# A helical minibinder against a TnsA endonuclease N-terminal domain

The site on this target, a TnsA endonuclease N-terminal domain-containing protein from a Gammaproteobacteria bacterium, posed a problem of mixed chemistry. Nonpolar side chains such as Pro55, Phe57, Leu72, Met121 and Phe122 lay among lysines, arginines and the polar backbone of strands. A binder had to cover the greasy surface without leaving charges or hydrogen-bonding groups stranded. All structures and binding effects described here came from computer modelling, and none was measured.

Target sequence: MASKFHQSFFHPNNPKKYVGKGSIKMRSSWETTFAMFCDNDPNVLEWASESIRIPYFNPLTRKKTTYVPDFLVRYKDARGKEVVELVEIKPYKQSVFEGRQNQKQKEVVAVNHAKWKAAQMFCKAKGIQFRVVTEKELYRK

Starting binder, 91 residues: MELREFIEDYNNDFRKFEKNGDKAKSAIVAIYFAAFLDASDEEADELIRKAIKEIGSREELKKAVKAFLKLYGEDNEELRKYLKRIEEIEQ

In silico complex, binder last:
């Protein structure tokens, strides 16, 4: 049974780090968790939510469309080097093909892979990193 | 790289891409470029010929691909490979 989407607004403690425009809308608790990390971590220098659109081909509709990746983050890595990273938050089940997935679940994964292929190409050309973050990464910190 | 400037510059380029772009021609590029990325070398040339025919001409395909290149970044290796193949293919 589908449940109602849970959406909220995020109010950062460190608003000078936030470089997006307007209010910060969170579409899931997972995105809120990541936003809290960006806001609080001293190595995160700047971040933005839903700040750019990337064209991609949707393999289900067979049409060119766009998607909005979840975050852009500029941070210092463990060696002190600045990294810019485009981040997509997605449940692990929606990021991989697995043996007992039904047709609808396979279609969701296929669309996500098409989006991420486009994101990888975009990021490579812009000299930035691309990362898909699942619950396995979010809740280990 | 300052993230605010990156976002502003890209969003300006995206607005130009949407305003100046032909939606039908952009769709043709998106469809055939996605297929090209997954194609064998033998299939790749046939996909380009189909794209040229559908968009109307080699020059129209080149223009539409260059719009994606400008948007994604001039150093996009896959789009540059695609553009080079479009220029070199024999009809």
């Amino acid at each position: 049974m589908a449940s109602k989407f849970h959406q909220s607004f995020f109010h950062p403690n460190n608003p000078k780090k936030y470089v997006g425009k307007g209010s910060i809308k969170m579409r899931s608790s997972w995105e809120t968790t990541f936003a809290m990390f960006c806001d609080n971590d001293p190595n995160v220098l700047e971040w933005a939510s839903e700040s750019i659109r990337i064209p991609y081909f949707n393999p289900l509709t067979r049409k060119k469309t766009t998607y909005v990746p979840d975050f852009l983050v500029r941070y210092k890595d463990a060696r002190g080097k600045e990294v810019v990273e485009l981040v997509e938050i997605k449940p692990y089940k929606q990021s991989v093909f697995e043996g007992r997935q039904n047709q609808k679940q396979k279609e969701v994964v296929a669309v996500n892979h098409a989006k991420w292929k486009a994101a990888q190409m975009f990021c490579k050309a812009k000299g930035i990193q691309f990362r898909v973050v699942t619950e396995k990464e979010l809740y280990r910190k | 790289m300052e993230l605010r400037e990156f976002i502003e510059d890209y969003n300006n380029d995206f607005r130009k891409f949407e305003k100046n772009g032909d939606k039908a021609k952009s769709a043709i590029v998106a469809i055939y470029f996605a297929a090209f990325l997954d194609a064998s070398d033998e299939e790749a040339d046939e996909l380009i010929r189909k794209a040229i025919k559908e968009i109307g001409s080699r020059e129209e395909l080149k223009k539409a691909v260059k719009a994606f290149l400008k948007l994604y970044g001039e150093d996009n290796e896959e789009l540059r490979k695609y553009l080079k193949r479009i220029e070199e293919i024999e009809q």

Replacements were always made in the binder. Each design was built from, and compared with, the best one so far, called the reference.

## Helix 2 and the start of helix 1

S26N, in helix 2, scored above the starting design. Ser26 had only grazed the target's Lys64, whereas Asn26 lay against Lys63 and Lys64 and hydrogen-bonded to the Lys64 backbone. The longer amide probably reached a partner that serine could not. Although the salt bridge from binder Asp38 to target Lys117 disappeared, this design became the reference.

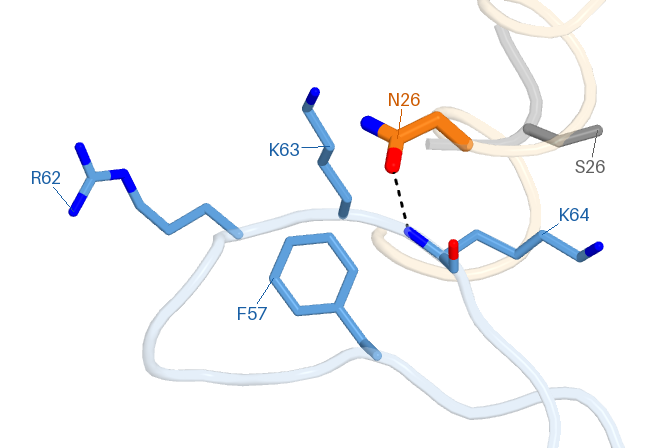
S26N beside target Phe57, Arg62, Lys63 and Lys64, with the old side chain in gray, the new one in orange and target residues in blue. Only one of the repeated predictions is pictured each time, with dashes for its possible hydrogen bonds; the description keeps to bonds found in a majority of the models.

L37Y, farther along helix 2, was predicted to be tolerated, without benefit. Leu37 had no stable target contact in the reference. Tyr37 reached the target's Lys117, but binder Phe36 lost its hold on that lysine, so one ring may simply have substituted for another. Leucine stayed.

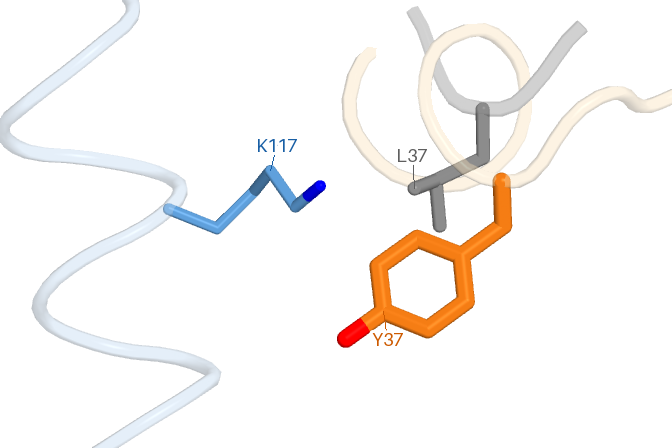
L37Y with target Lys117.

F33I was predicted to weaken binding. From the middle of helix 2, Phe33 had spanned the target's Tyr56, Phe57, Ala118 and Met121, while Ile33 retained only Met121. The hydrogen bond from binder Asn26 was lost too. A short, branched side chain seemed unable to bridge the target's strand and helix as the ring had.

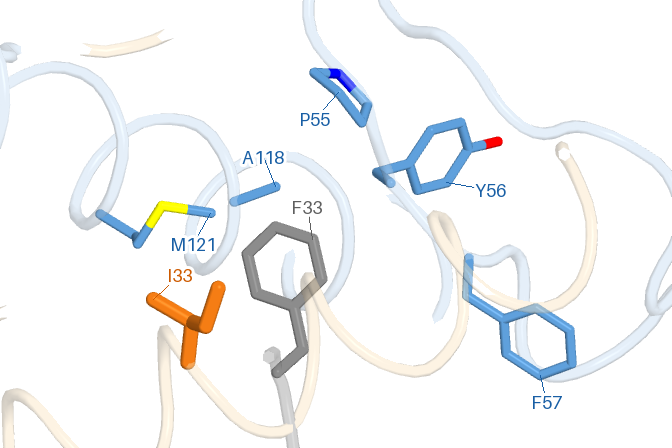
F33I among target Pro55, Tyr56, Phe57, Ala118 and Met121.

R4L, near the start of helix 1, scored level with the reference and was not kept. Arginine and leucine both rested on the target's Val19, suggesting that this contact used the hydrocarbon part of the side chain and did not need the charge.

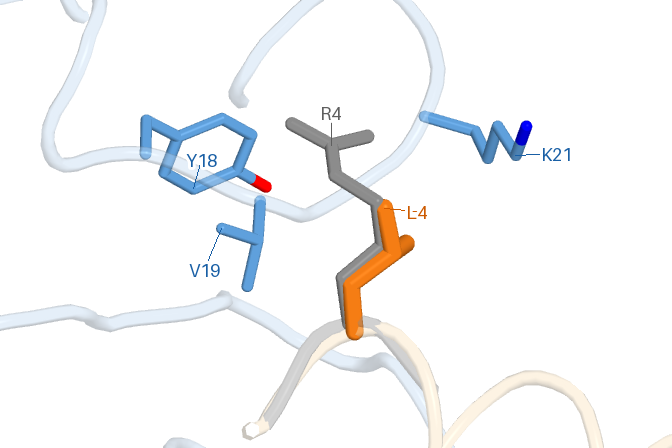
R4L near target Tyr18, Val19 and Lys21.

## Helix 1 along the target's strands

Predicted affinity was far lower for F14Q/F33I. Phe14, in helix 1, had covered the target's Arg53, Pro55 and Thr66, which Gln14 merely skimmed. Ile33 again kept only target Met121. Because F33I alone had done less harm against the same reference, the additional loss pointed to position 14, where a flexible amide was probably a poor substitute for a flat nonpolar face.

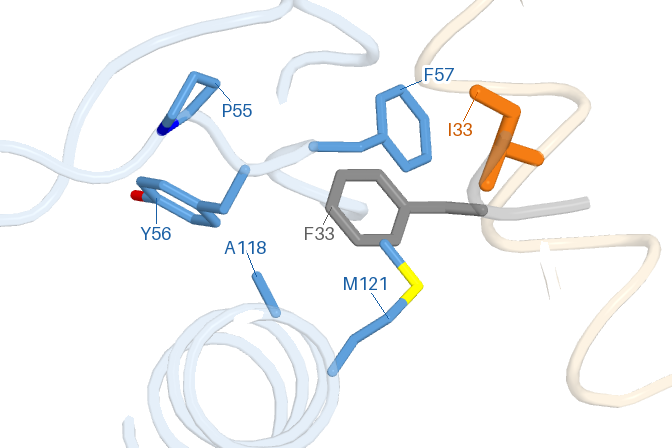
The F33I replacement of this pair, with target Pro55, Tyr56, Phe57, Ala118 and Met121.

R4W/F17M, both in helix 1, was predicted to be severely damaging. Arg4 had lain on target Val19, and Phe17 had just brushed target Lys64. The new complex could not be modelled with confidence, so its contacts offered no explanation, and neither replacement could be singled out.

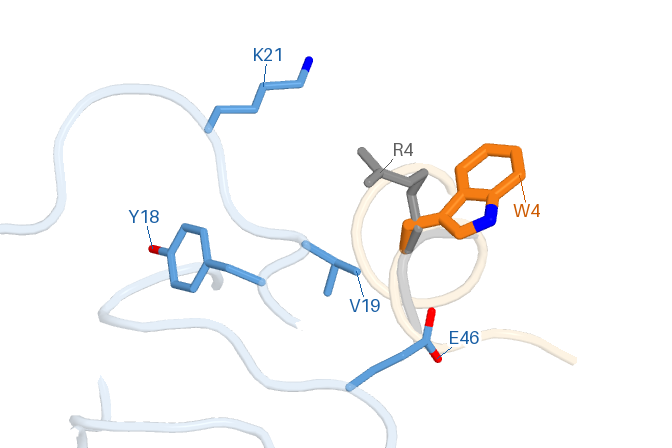
R4W near target Tyr18, Val19, Lys21 and Glu46.

Y10M/E18Q/F36H left predicted affinity essentially unchanged. In helix 1, Met10 kept the tyrosine's packing on target Ile52 and Phe122 and added Lys126, but could not hydrogen-bond to the Arg53 backbone. Gln18 turned a salt bridge with target Lys64 into a hydrogen bond. In helix 2, His36 touched target Met121, where Phe36 had touched Lys117. These exchanges may have balanced out, and none was retained.

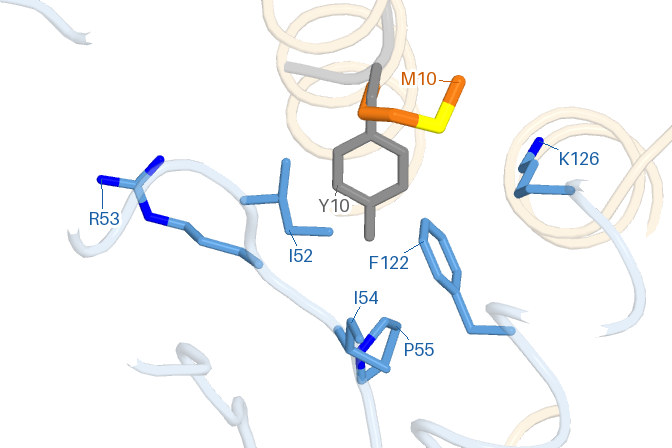
Y10M with target Ile52, Arg53, Ile54, Pro55, Phe122 and Lys126.

Y10N/L37D was predicted to strengthen binding. Asn10 gave up the tyrosine's contact with target Phe122 but preserved both the packing on Ile52 and the hydrogen bond to the Arg53 backbone, so a small amide could evidently serve this strand. Asp37 came only marginally into contact with target Lys117, though its negative charge may have suited that basic neighborhood. The gain could not be divided between them, and both entered the reference.

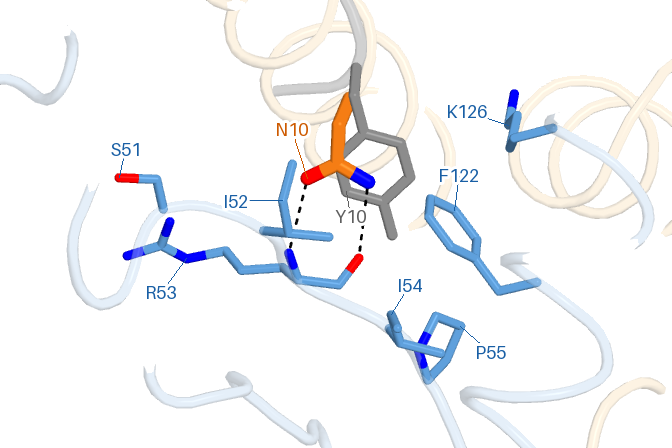
Y10N beside target residues Ser51 to Pro55, Phe122 and Lys126.

## The Lys64 region and the length of helix 1

R4Q/K25F/V29P scored far below the reference. Gln4 nearly lost contact with target Val19. In helix 2, Phe25 removed a positive charge near target Lys64 and packed on Pro55 and Lys64, while Pro29 kept only Phe57 of the valine's partners, Tyr56, Phe57 and Lys64. The bonds from binder Glu18 and Asn26 to Lys64 also broke. Proline lacks the backbone NH that a helix needs, making distortion a plausible but unproven cause.

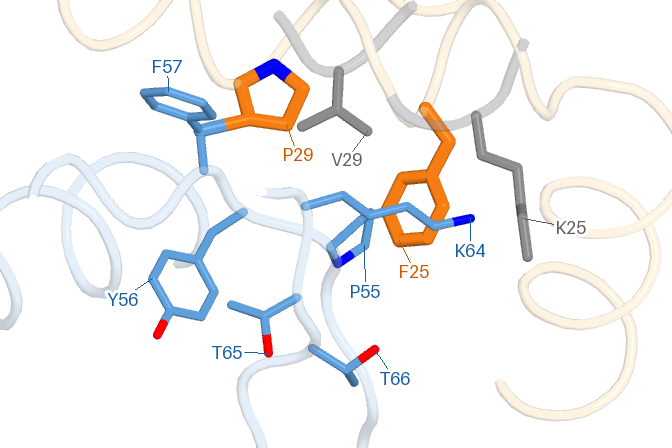
V29P and K25F with target Pro55, Tyr56, Phe57, Lys64, Thr65 and Thr66.

For N10L/F14W, predicted affinity fell sharply. No reliable bound arrangement emerged. Leucine could not have supplied Asn10's hydrogen bond to target Arg53, although the earlier design containing Met10 had coped without one. Tryptophan may have been too large for Phe14's place over target Arg53, Pro55 and Thr66, but it was not tested alone.

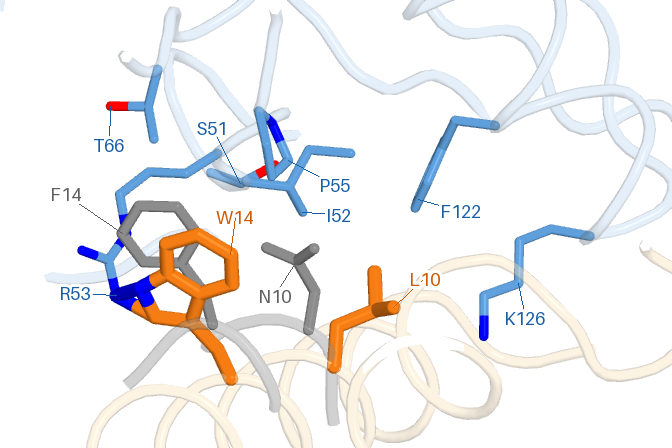
F14W and N10L near target Ser51, Ile52, Arg53, Pro55, Thr66, Phe122 and Lys126.

M1F/F14L/Y32L was predicted to weaken binding greatly. At the N-terminus, Phe1 met the same target residues as methionine, Val84 and Ile128, and in helix 2 Leu32 kept the tyrosine's contact with target Met121. Leu14 held target Arg53 and Pro55 but not Thr66, and binder Glu18 switched its salt bridge from Lys64 to Arg53. Suspicion fell on position 14 again, though the other replacements were not cleared.

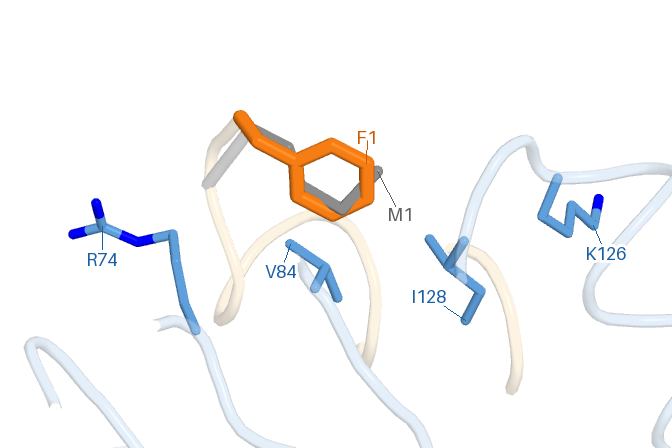
M1F with target Arg74, Val84, Lys126 and Ile128.

L3Q/F14D/E18D, all in helix 1, scored far lower than the reference. The model found no trustworthy placement for it. Leu3 had nestled among target Val19, Glu46, Leu72, Arg74 and Val84, Phe14 had covered Pro55, and Glu18 had paired with Lys64. Making two nonpolar contacts polar while shortening the acid could have hurt in several ways at once.

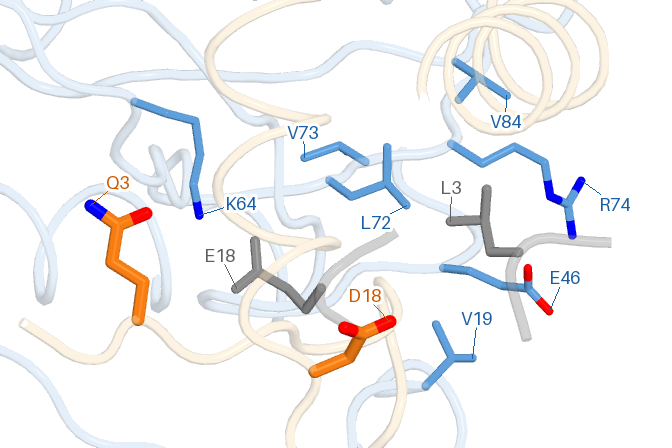
L3Q and E18D, with the variant laid onto the earlier design's pose, near target Val19, Glu46, Lys64, Leu72, Val73, Arg74 and Val84.

## Helix 4 and neighboring polar contacts

Y72F, in helix 4, was predicted to be tolerated, with no gain. Removing the hydroxyl eliminated hydrogen bonds to the backbone of target Pro55 and Ala118, along with the contact with Ile54, but the ring still packed on Pro55, Met121 and Phe122. Those bonds apparently contributed little overall, perhaps because a buried hydroxyl must first shed water. Tyrosine remained.

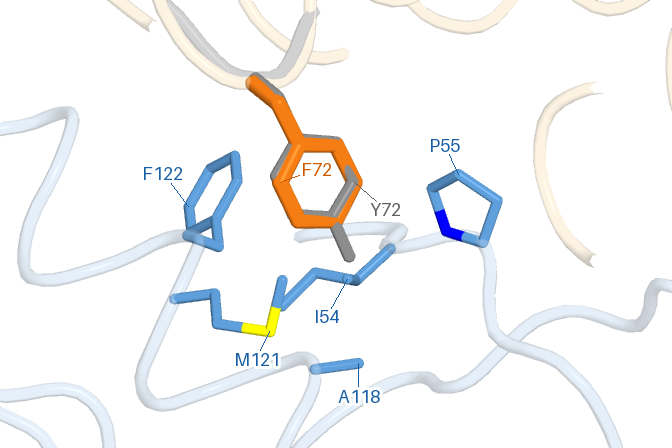
Y72F among target Ile54, Pro55, Ala118, Met121 and Phe122.

E8A/N11Q made no appreciable difference to predicted affinity and was set aside. In helix 1, Glu8 had hardly reached target Lys21, and Ala8 had no lasting contact. Gln11 lost the asparagine's hydrogen bond to target Arg53 and only brushed Lys21 and Ser51. Both positions seemed peripheral.

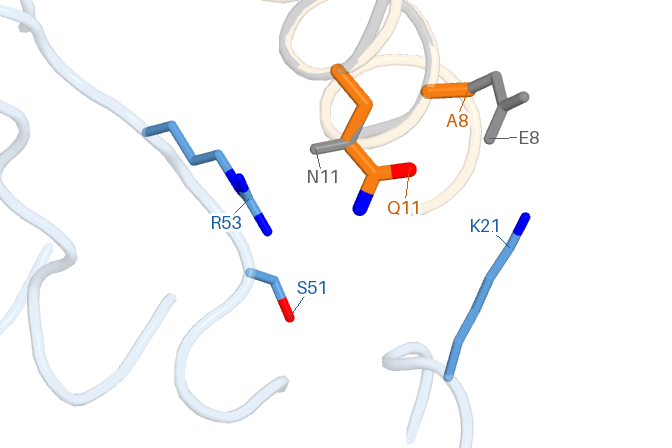
N11Q and E8A near target Lys21, Ser51 and Arg53.

N11Y/A30F/G73T scored on a par with the reference, which was retained. Tyr11 packed against target Arg53 instead of hydrogen-bonding to it. Phe30, in helix 2, met target Phe57 just as alanine had, and Thr73, in the loop after helix 4, remained at the fringe of target Ala125. The added bulk found no new partners, which may explain the flat result.

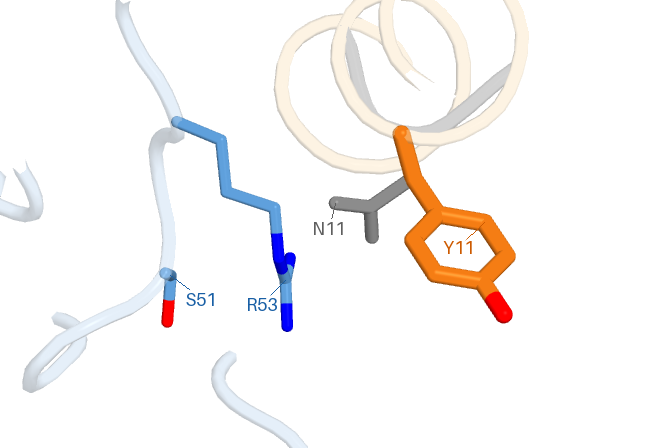
N11Y with target Ser51 and Arg53.

I7Q/Y72R was predicted to be neutral and was not adopted. In helix 1, Gln7 kept the isoleucine's packing on target Ser51 and Leu72, added Ile52, and hydrogen-bonded to Ser51 and the Val19 backbone. Binder Arg72 preserved the hydrogen bond to the target's Pro55 backbone and lay against Phe57 and Ala118, but left Ile54, Met121 and Phe122. Either both were acceptable, or a gain at one position masked a loss at the other.

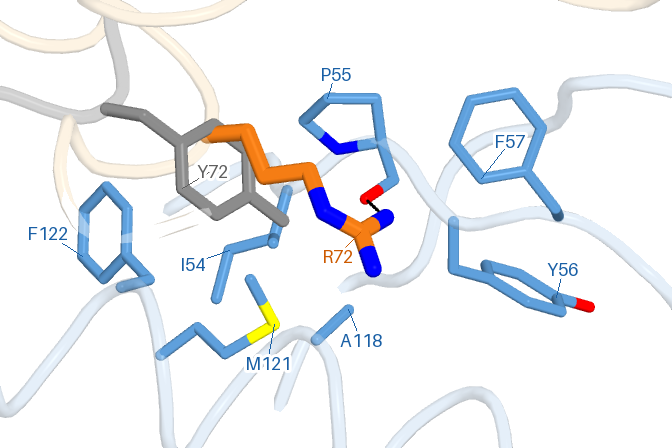
Y72R among target Ile54 to Phe57, Ala118, Met121 and Phe122.

## Contacts with the target helix and the middle of helix 1

K16E/Y32N/F36Y was predicted to be advantageous. Position 16, in helix 1, had no stable target contact with either charge, and Asn32 abandoned the tyrosine's contact with target Met121. Tyr36 kept the phenylalanine's partners on the target helix, Lys117 and Met121, and added Ala118, while binder Phe33 moved off Ala118 and Met121. Better coverage by Tyr36 may have helped, as may a more negative binder facing a basic site. Their shares were unresolved, and all three were carried forward.

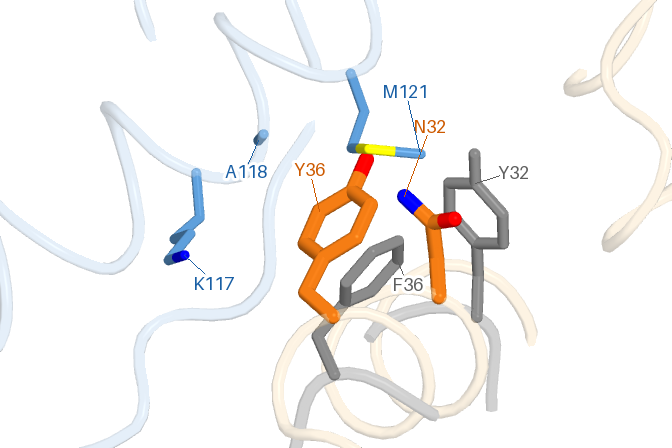
F36Y and Y32N with target Lys117, Ala118 and Met121.

Predicted affinity was much lower with N10S/E18W/A30I. Ser10 lost the hydrogen bond to the target's Arg53 backbone and scarcely reached Ile52. Trp18 rested on target Thr66 in place of the salt bridge to Lys64, and Ile30 made poorer contact with target Phe57 than alanine had. The hydrogen bonds from binder Asn11 and Asn26 also vanished, suggesting a broad loosening along the strands that could not be traced to one replacement.

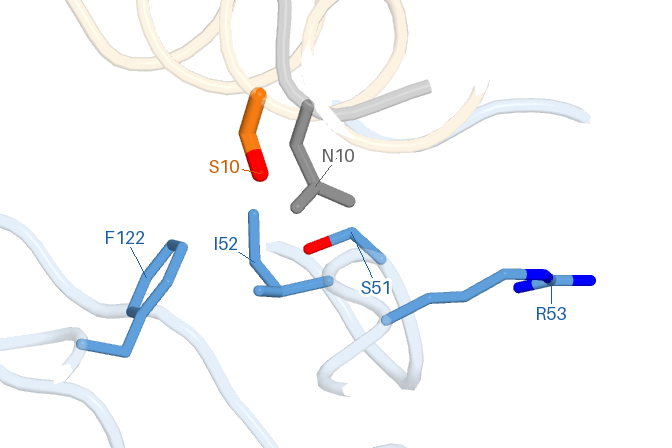
N10S near target Ser51, Ile52, Arg53 and Phe122.

F17Y, in helix 1, scored below the reference. Both rings packed on target Pro55 and Lys64, so the contacts did not explain the loss. One possibility was that the added hydroxyl lost access to water without gaining a partner. Phenylalanine was kept.

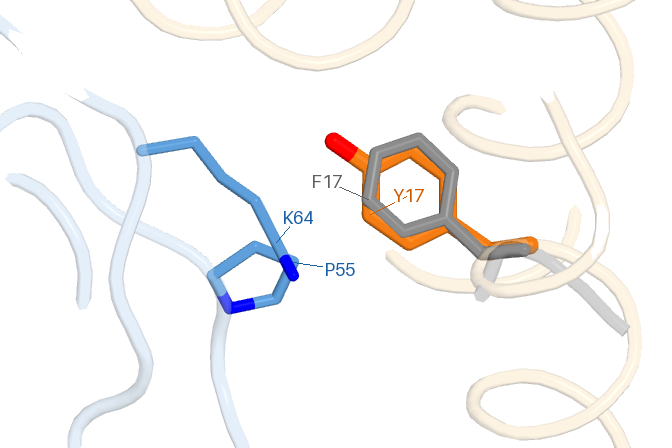
F17Y with target Pro55 and Lys64.

## What the target asks of a binder

The best design carried Y10N/K16E/S26N/Y32N/F36Y/L37D. It scored far above the starting binder, and its interface was modelled with confidence.

Final sequence: MELREFIEDNNNDFREFEKNGDKAKNAIVAINFAAYDDASDEEADELIRKAIKEIGSREELKKAVKAFLKLYGEDNEELRKYLKRIEEIEQ

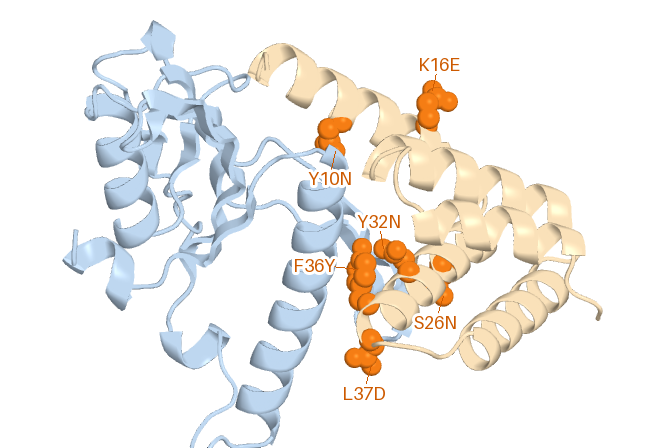
The whole final complex, with the target in pale blue, the binder in pale orange and side chains that differ from the start as orange spheres.

The predictions favored a nonpolar core centered on the target's Pro55 and Phe57. Phenylalanine was preferred at binder positions 14, 17 and 33, with the most direct evidence at 17 and 33. Binder Val29, Phe68, Leu71 and Tyr72 also gathered around Pro55, while Leu3 and Phe6 covered the patch around target Leu72, although Phe6, Phe68 and Leu71 were never varied.

Along the target's strands, the predictions favored small amides that reached the backbone: Asn26 at Lys64 and, on less direct evidence, Asn10 at Arg53. Binder Tyr36 against the target helix, and acids at positions 16 and 37, belonged to favorable combinations. Binder positions 8 and 11 appeared permissive, and the hydroxyl of Tyr72 dispensable.

The changes to avoid, by these predictions, were isoleucine at 33, tyrosine at 17 and the loss of Phe14, which accompanied a steep drop every time. Proline within helix 2 and a polar residue at position 3 were also suspect, though they were seen only alongside other replacements.